# Antibody Fv contacts with a DUF3055 family protein

A phenylalanine on a helical turn, lying against two heavy-chain loops, marked the site where an antibody Fv met a DUF3055 family protein from Bacillales. Every structure and outcome described here was predicted by computation, and none was measured.

Target: MEKYIVLTNKDTFQTVLENEGLEPVETYHFYFFDKLKSKYTIAKVLDDSIKIQLFEEYEGKEYVNHIGVKFFETFGTIEAAREELNEIVKASGNSEDSQHSKLVKSEDVAV

Starting Fv: VH: QVQLQESGPGLVKPSQTLSLTCSFSGFSINTINVAVGWIRQPSGKGLEWLAYIRLFDTVAYNPSLKSRLTISKDTSKNQVSLKITSVTAADTAVYFCARSKYQVINYWGQGTLVTVSS VL: DIQMTQSTSSLSASVGDRVTITCRASQRIGNAVAWYQQKPGKAVKLLIYYENNLKSGVPSRFSGSGSGTDYTLTISSLQQEDFATYFCQQIYTLPYTFGQGTKLEIK

Predicted complex (target, then binder):
């Protein structure tokens, strides 16, 4: 059974995509008023035992963690992962400004 | 199936510390994008958001109450706890435990009444 | 803090009525609004999130909309089980404040 996760990269939250146990499949760029705000990578999990490096900034402090796949919400199909990405983007929008938000699929699966 | 249940002391005397526990099942607090938090409803008033806790003990508090609140978790027991110090009659309320995903409270507990009285 | 105002504290209606409950934010919050249903002695239920998204399992007679800083919850044909108190909440910035509630009562 296939297993997918969604990796988020934005100013306060970075996940490291380079990992032998992950295969990037699709990457999406989210723009707000023509400025790149975040990137989302759907990755296939090849090895459940891997650790993923995570950088997070919260209340002026930086956190660096190495976390296992079990700490990510996982999806059995790429379609389910895409639906989760749509939910994430709903949280980023403003109803009056939604016309200025764009999610653009990248030609590079990892960038 | 997501379930959350609050437990608390029922009655607390003024100036004491109020301690509440949320026991939950059907999900893990150790998942990115998931939080467990507390909301209260004072008698005859609306709902007031208090705090949440997420993965890596990252917490957020209502600024008006922050000096009196402590939220913590026990992952091995699937529990989240809230302490409120120096309680007064204004802290009498029904206290709800809740699960959030992307800031949206998608599951609530039944609530537990706490009365602060001499 | 962002104030969420439900100007109507109670509303009387009959089964079958179309009911609209309103909520105003004190500043622009975009789609960052959720709607909840509360009945005495029961867990609070999420109905609508991010303005107009229906939670799975909530009847389709419930819908949400917004324009500017004004948000509405609509029940297209009121049922007996819909008599409850309804709250809006902003989820834009901390603290995540709620409206005062609108109690929907039987006429």
């Amino acid at each position: 059974m296939e297993k997918y996760i969604v990796l988020t990269n934005k100013d306060t939250f970075q996940t490291v995509l380079e990992n032998e146990g992950l295969e990037p499949v699709e990457t999406y760029h989210f723009y707000f008023f023509d400025k790149l705000k975040s990137k989302y990578t759907i990755a296939k999990v090849l090895d459940d035992s891997i650790k993923i490096q995570l950088f997070e900034e919260y209340e002026g402090k930086e956190y660096v963690n190495h976390i296992g796949v079990k700490f990510f919400e996982t999806f059995g199909t790429i379609e389910a992962a895409r639906e989760e990405l749509n939910e994430i983007v709903k949280a980023s929008g403003n109803s009056e400004d939604s016309q200025h938000s764009k999610l653009v699929k990248s030609e590079d699966v990892a960038v | 199936q997501v379930q959350l249940q609050e437990s608390g002391p029922g009655l607390v005397k003024p100036s004491q510390t109020l301690s509440l526990t949320c026991s939950f099942s059907g999900f893990s607090i150790n998942t990115i994008n998931v939080a467990v938090g507390w909301i209260r409803q004072p008698s005859g008033k609306g709902l007031e958001w208090l705090a949440y806790i997420r993965l890596f003990d990252t917490v957020a508090y209502n600024p008006s109450l922050k000096s009196r609140l402590t939220i913590s978790k026990d992952t091995s027991k699937n529990q989240v706890s809230l302490k409120i110090t120096s309680v007064t009659a204004a802290d009498t309320a029904v206290y709800f435990c809740a699960r959030s995903k992307y800031q949206v409270i998608n599951y609530w507990g039944q609530g537990t009444l706490v009365t602060v009285s001499s | 803090d962002i104030q969420m105002t439900q100007s109507t504290s109670s509303l009387s209606a009959s089964v079958g009525d179309r009911v609209t409950i309103t909520c105003r934010a004190s500043q622009r919050i975009g789609n960052a609004v959720a709607w909840y249903q509360q009945k005495p002695g029961k867990a609070v239920k999420l109905l609508i999130y991010y303005e107009n998204n229906l939670k799975s399992g909530v009847p389709s007679r419930f819908s949400g909309s917004g324009s500017g800083t004004d948000y509405t919850l609509t029940i297209s044909s009121l049922q007996q089980e819909d008599f409850a108190t309804y709250f809006c909440q902003q989820i834009y910035t901390l603290p995540y404040t709620f409206g005062q509630g609108t109690k929907l009562e039987i006429k």

Residues were numbered sequentially along each chain, without an antibody numbering scheme. Initially, heavy-chain CDR-H1 and CDR-H2 covered that phenylalanine, target Phe71, and the neighbouring strands. CDR-H3 reached target Glu73 and Glu84, while the light chain lay along the target helix bearing Glu87, Lys90 and Ala91. Each variant was built from, and compared with, the best design up to that point, called the baseline.

## The heavy-chain loops around target Phe71 and Ile67

Introduced into the starting Fv, aspartate in place of heavy-chain Asn30 produced a predicted gain in binding and was carried forward. Both side chains rested against target Phe71, and new light-chain contacts appeared at target Gly93 and Asn94. Aspartate adds negative charge with little change in shape, so the benefit may have been electrostatic, although it formed no salt bridge.

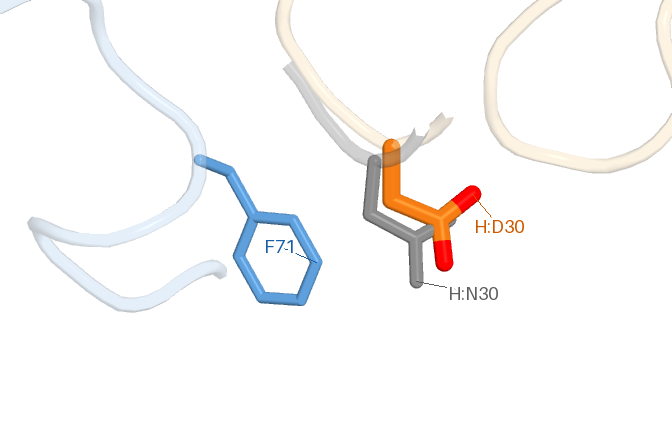
Aspartate (orange) in place of heavy-chain Asn30 (gray), beside target Phe71 (blue). The close-ups each come from a single predicted structure, whose polar contacts are dashed; some don't hold up in repeat predictions, and the text doesn't count them.

When isoleucine was put in place of heavy-chain Phe56, the baseline was by far the better predicted binder. The phenylalanine had lain across target Asn65 and Ile67, whereas the variant could not be placed reliably on the target. A flat ring probably covered this strand surface better than a smaller, branched side chain could.

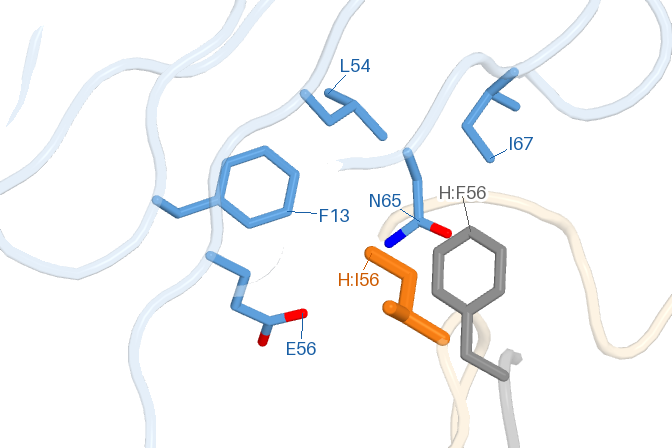
Isoleucine in place of heavy-chain Phe56, with target Leu54, Asn65 and Ile67.

As for isoleucine in place of heavy-chain Asp30, the Fv ended up with weaker predicted binding. Aspartate had touched target Phe71, but the variant's position was uncertain. Having an aromatic neighbour apparently did not make this position suitable for a hydrophobic residue.

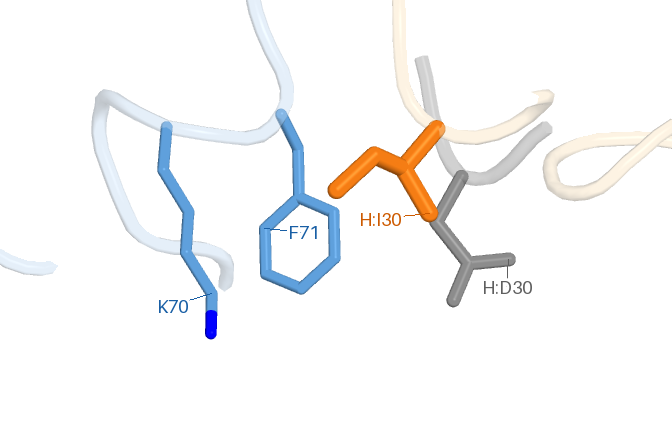
Isoleucine in place of heavy-chain Asp30, overlaid on the baseline pose near target Lys70 and Phe71.

With leucine in place of heavy-chain Asp30 and isoleucine in place of heavy-chain Val59, expected affinity decreased sharply. The original residues had supplied the contact with target Phe71 and a backbone hydrogen bond to target Tyr58, respectively. No dependable arrangement emerged for the variant. Losing the aspartate plausibly contributed, but the two effects could not be separated.

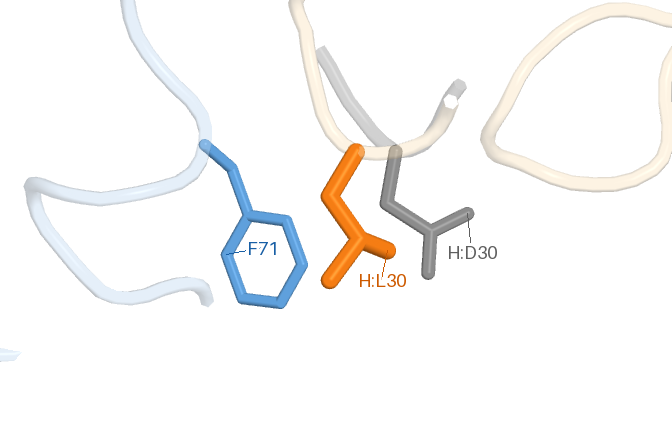
Leucine in place of heavy-chain Asp30, overlaid on the baseline pose beside target Phe71.

## The target helix bearing Glu84 and Lys90

Carrying isoleucine in place of light-chain Tyr50 and glutamate in place of light-chain Asn53, the Fv was predicted to bind worse than the baseline. The tyrosine had covered target Lys90 and Ala91, and the asparagine had also met Lys90. An acid near that lysine might have seemed complementary, but the modelled complex was too uncertain to show a pairing or implicate either substitution.

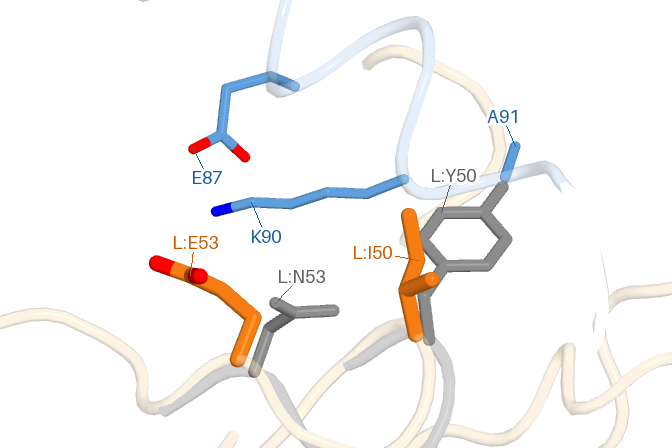
Isoleucine and glutamate in place of light-chain Tyr50 and Asn53, overlaid on the baseline pose near target Glu87, Lys90 and Ala91.

The main finding for glutamate in place of light-chain Tyr50 was that it weakened the modelled interaction. Ring packing against target Lys90 and Ala91 gave way to a hydrogen bond with the Lys90 backbone. The Fv shifted, reaching target Phe32 and Phe33 but losing the hydrogen bond from heavy-chain Tyr102 to target Glu84 and the salt bridge from light-chain Arg28 to target Glu96. The new polar contact seemed a poor exchange for the ring's broad surface.

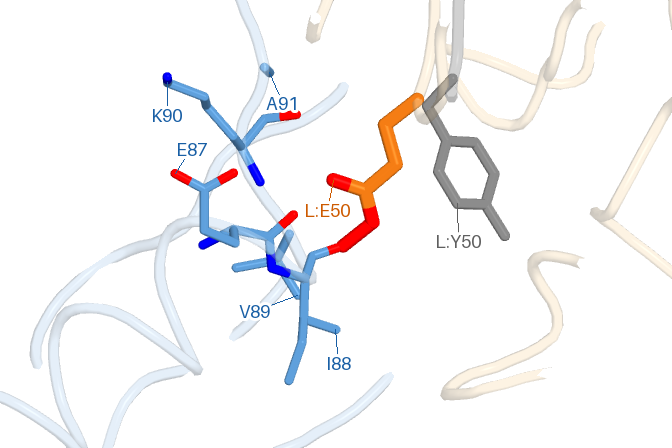
Glutamate in place of light-chain Tyr50, beside target residues Glu87 to Ala91.

Introduced together, glycine in place of heavy-chain Tyr102 and alanine in place of light-chain Glu51 produced a large loss in predicted binding. The tyrosine had hydrogen-bonded to target Glu84 and leaned on Ile88, while the glutamate had touched target Asn94. The variant had no well-defined placement. Glycine removes the side chain and loosens the backbone, a plausible cost in CDR-H3, although its share of the loss was not isolated.

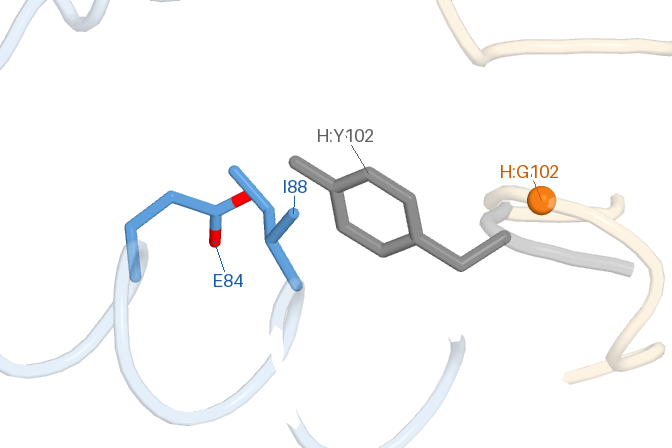
Glycine in place of heavy-chain Tyr102, with target Glu84 and Ile88.

## The heavy-chain face, from target Glu56 to Ile88

Once arginine stood in place of heavy-chain Thr58 and tyrosine in place of heavy-chain Val59, the baseline was far outperformed in predicted binding. Threonine had touched only target Tyr58, whereas arginine lay against target Tyr58 and Tyr63 and formed a salt bridge with Glu56. Heavy-chain position 59 kept its backbone hydrogen bond to target Tyr58. The Fv shifted, gaining contacts with target Thr8, Phe33 and Tyr40 while giving up some light-chain contacts, including the salt bridge to target Glu96.

Arginine's long, cationic side chain appeared well matched to an acid beside aromatic rings, but neither substitution was tested alone. Both entered the baseline.

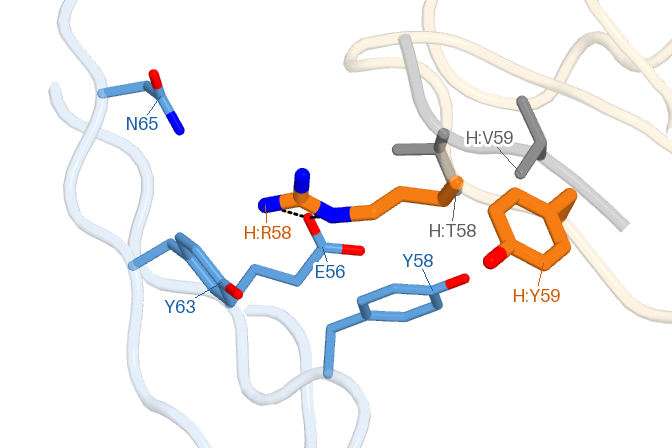
Arginine and tyrosine in place of heavy-chain Thr58 and Val59, with target Glu56, Tyr58 and Tyr63.

As for serine in place of heavy-chain Arg58 and arginine in place of heavy-chain Tyr59, the Fv ended up a far worse predicted binder. It adopted a different orientation, in which neither position held a lasting contact with target Glu56, Tyr58, Tyr63 or any other residue. An arginine one position along apparently could not stand in for the one removed.

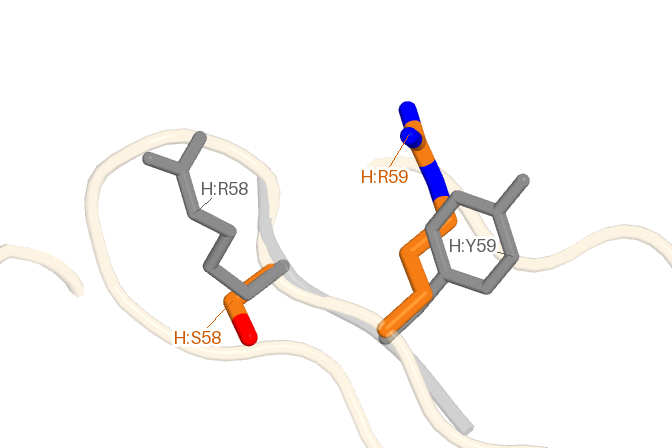
Serine and arginine in place of heavy-chain Arg58 and Tyr59, with the baseline Fv overlaid on the new pose.

With leucine in place of heavy-chain Asp30 and asparagine in place of heavy-chain Phe56, computed affinity fell steeply. The aspartate had met target Phe71, and the ring had spanned target Leu54, Asn65 and Ile67. The variant could not be positioned with any certainty. The result agreed with earlier losses at both positions without showing which mattered more.

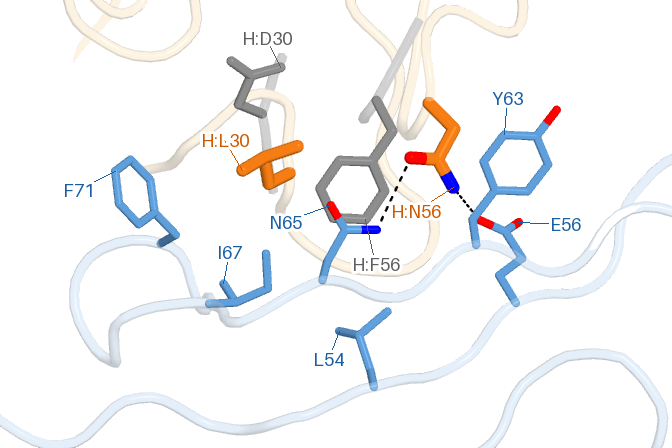
Leucine and asparagine in place of heavy-chain Asp30 and Phe56, with target Leu54, Asn65, Ile67 and Phe71.

Carrying histidine in place of heavy-chain Thr31 and methionine in place of heavy-chain Tyr102, the Fv was predicted to bind far worse than the baseline. Histidine kept the contacts with target Phe72 and Glu73, adding Phe71 and a hydrogen bond to the Lys70 backbone. Methionine retained target Ile88 but lost Tyr40 and Glu84. The Fv also moved, and heavy-chain Ile32 left target Ile67. These losses may have outweighed the new contacts, with either substitution potentially responsible.

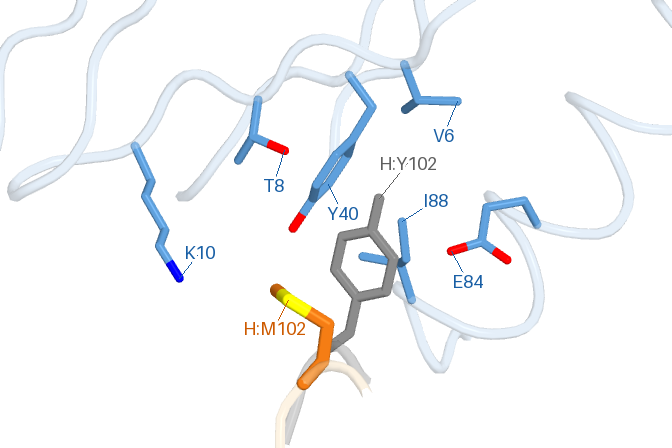
Methionine in place of heavy-chain Tyr102, with target Tyr40, Glu84 and Ile88.

The central result for aspartate in place of heavy-chain Arg54 was that it greatly weakened the predicted interaction. The salt bridge to target Glu56 disappeared, and aspartate found no stable partner. In the shifted complex, heavy-chain Ile32 lost target Phe13 and Ile67, although light-chain Tyr49 gained hydrogen bonds to the target helix. A short acid probably suited this position poorly because it faced another acid.

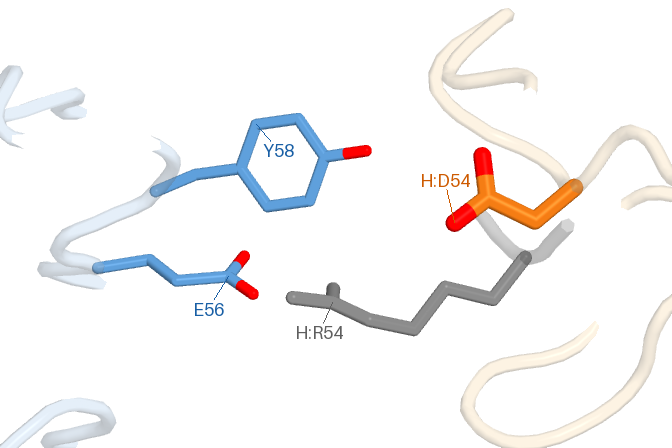
Aspartate in place of heavy-chain Arg54, with target Glu56 and Tyr58.

Introduced into the baseline, glutamate in place of heavy-chain Arg58 and arginine in place of light-chain Ser56 produced a large predicted loss in binding. The original arginine had engaged target Glu56, Tyr58 and Tyr63, while the serine had only grazed target Glu87. Neither replacement made a persistent contact, and heavy-chain Tyr59 lost its backbone hydrogen bond as the Fv moved. Charge reversal near target Glu56 was a likely cause, though the light-chain substitution could not be excluded.

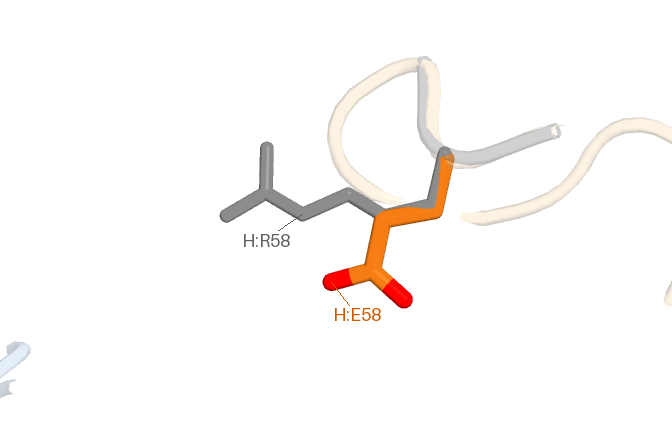
Glutamate in place of heavy-chain Arg58, with the baseline Fv overlaid on the new pose.

## The surfaces around target Ala91 and Phe72

When arginine was put in place of light-chain Glu51 and tyrosine in place of light-chain Ile91, the baseline was outperformed as a predicted binder. Glutamate had merely brushed target His100, whereas arginine formed a salt bridge with target Glu96. Tyrosine hydrogen-bonded to the backbone of target Ala91, where isoleucine had made no lasting contact. The Fv shifted, bringing heavy-chain Val104 against target Ala91 and letting light-chain Tyr49 hydrogen-bond to target Glu87, while the hydrogen bond to target Thr8 was lost.

Both longer side chains reached complementary polar groups, so either could have contributed. The pair was carried forward.

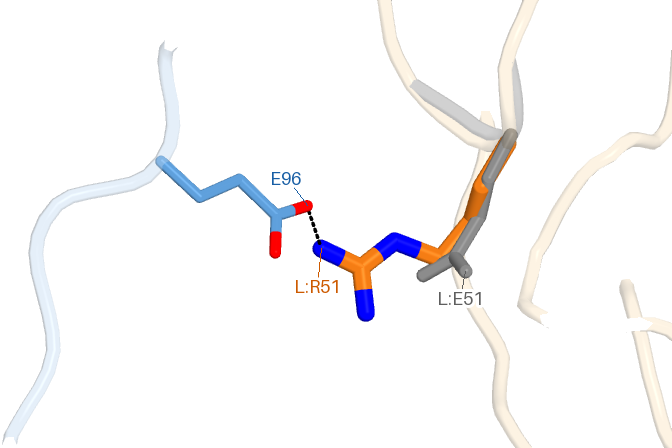
Arginine in place of light-chain Glu51 near target Glu96, with the baseline Fv overlaid on the new pose.

As for serine in place of heavy-chain Thr31, modelled binding ended up far worse. Threonine had lightly touched target Phe71, Phe72 and Glu73, while serine skimmed only Phe71. Neighbouring heavy-chain Ile32 also lost target Ile67. Threonine's methyl group may have helped shape the loop, but these modest changes did not fully explain so large a loss.

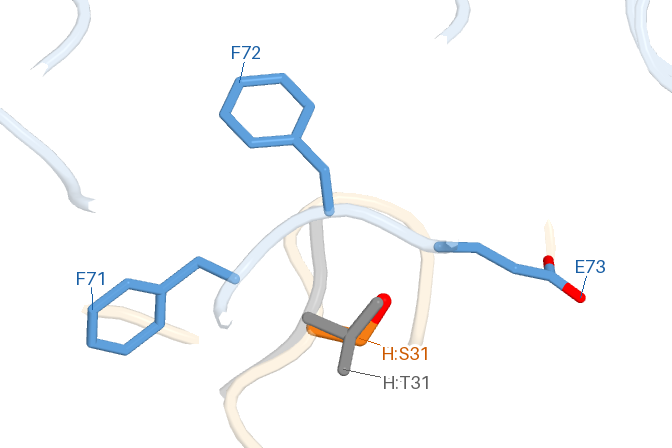
Serine in place of heavy-chain Thr31, with target Phe71, Phe72 and Glu73.

With tyrosine in place of heavy-chain Asp30, expected affinity dropped greatly. Tyrosine still lay against target Phe71, while heavy-chain Arg58 lost its contact with target Tyr63. The contacts explained little, but the variants at position 30 together suggested a preference for a small, polar and ideally acidic residue.

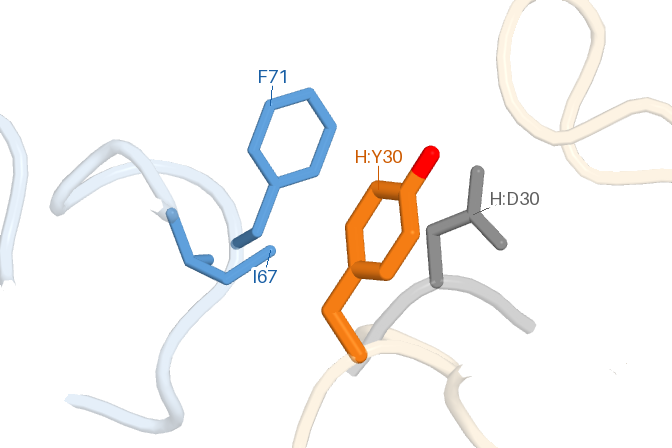
Tyrosine in place of heavy-chain Asp30, with target Ile67 and Phe71.

Carrying leucine in place of light-chain Tyr50, the Fv was computed to bind far worse than the baseline. The ring had covered target Ala91, Ser92 and Gly93, whereas leucine made no consistent contact. The Fv shifted, and both heavy-chain Val104 and light-chain Tyr49 parted from target Ala91. Small residues leave the backbone accessible at this helix end, which probably suited a flat ring better than a branched aliphatic group.

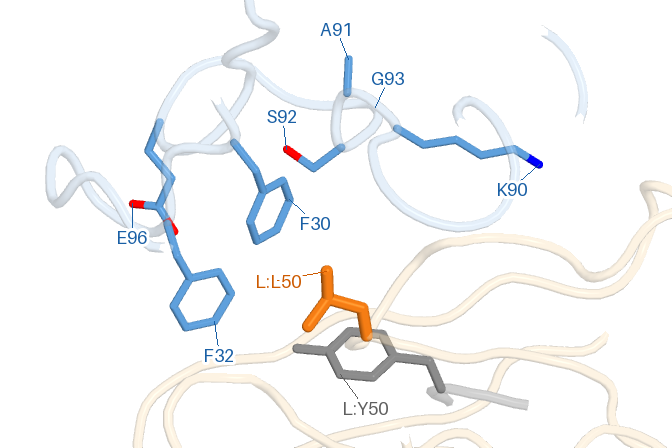
Leucine in place of light-chain Tyr50, with target Lys90, Ala91, Ser92 and Gly93.

The finding for valine in place of heavy-chain Ile32 was that it left the predicted interaction about as strong as before, and the baseline was retained. Valine lost target Ile67 but preserved the packing against target Phe13 and Phe72 and the backbone-to-backbone hydrogen bond with Phe71. A slightly shorter, similarly branched hydrophobic residue appeared sufficient.

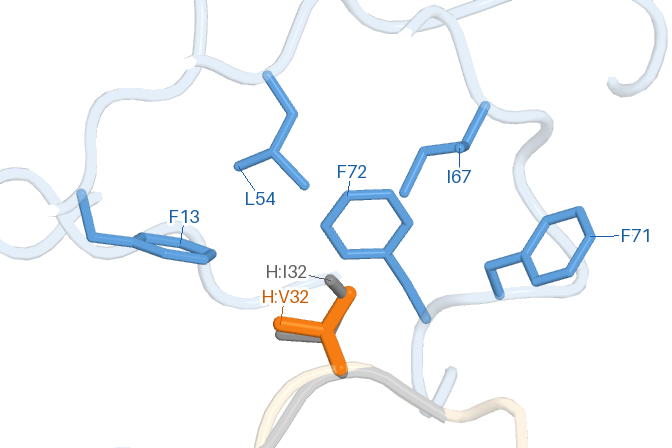
Valine in place of heavy-chain Ile32, with target Phe13, Ile67, Phe71 and Phe72.

## The whole interface

The best design combined heavy-chain Asp30, Arg58 and Tyr59 with light-chain Arg51 and Tyr91. It was predicted to bind far better than the starting Fv, and its interface was modelled with confidence.

Final Fv: VH: QVQLQESGPGLVKPSQTLSLTCSFSGFSIDTINVAVGWIRQPSGKGLEWLAYIRLFDRYAYNPSLKSRLTISKDTSKNQVSLKITSVTAADTAVYFCARSKYQVINYWGQGTLVTVSS VL: DIQMTQSTSSLSASVGDRVTITCRASQRIGNAVAWYQQKPGKAVKLLIYYRNNLKSGVPSRFSGSGSGTDYTLTISSLQQEDFATYFCQQYYTLPYTFGQGTKLEIK

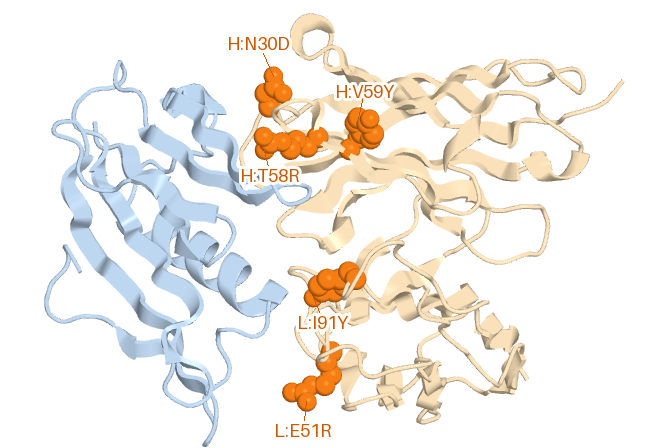
The final complex, with the target in pale blue, the Fv in pale orange and side chains that differ from the start as orange spheres.

Along the target strands, the predictions favored positive charge around target Glu56, supplied by heavy-chain Arg54 and Arg58. They also favored an aromatic ring at heavy-chain position 56, over target Leu54, Asn65 and Ile67. Heavy-chain Tyr59 made a backbone hydrogen bond, and the value of its side chain remained unresolved. Around target Phe71, the preferred heavy-chain residues were aspartate at 30, threonine at 31 and either isoleucine or valine at 32.

Along the target helix, the predictions favored tyrosine at light-chain position 50 and, on evidence from paired substitutions only, at heavy-chain position 102. Light-chain Arg51 and Tyr91 were favored as a pair, reaching target Glu96 and the Ala91 backbone. Heavy-chain Lys101 formed salt bridges with target Glu73 and Glu84 but was never varied.

The predictions argued against acids facing target Glu56, hydrophobic or bulky residues at heavy-chain position 30, serine at heavy-chain position 31, and non-aromatic replacements for the rings that covered the target's strands and helix.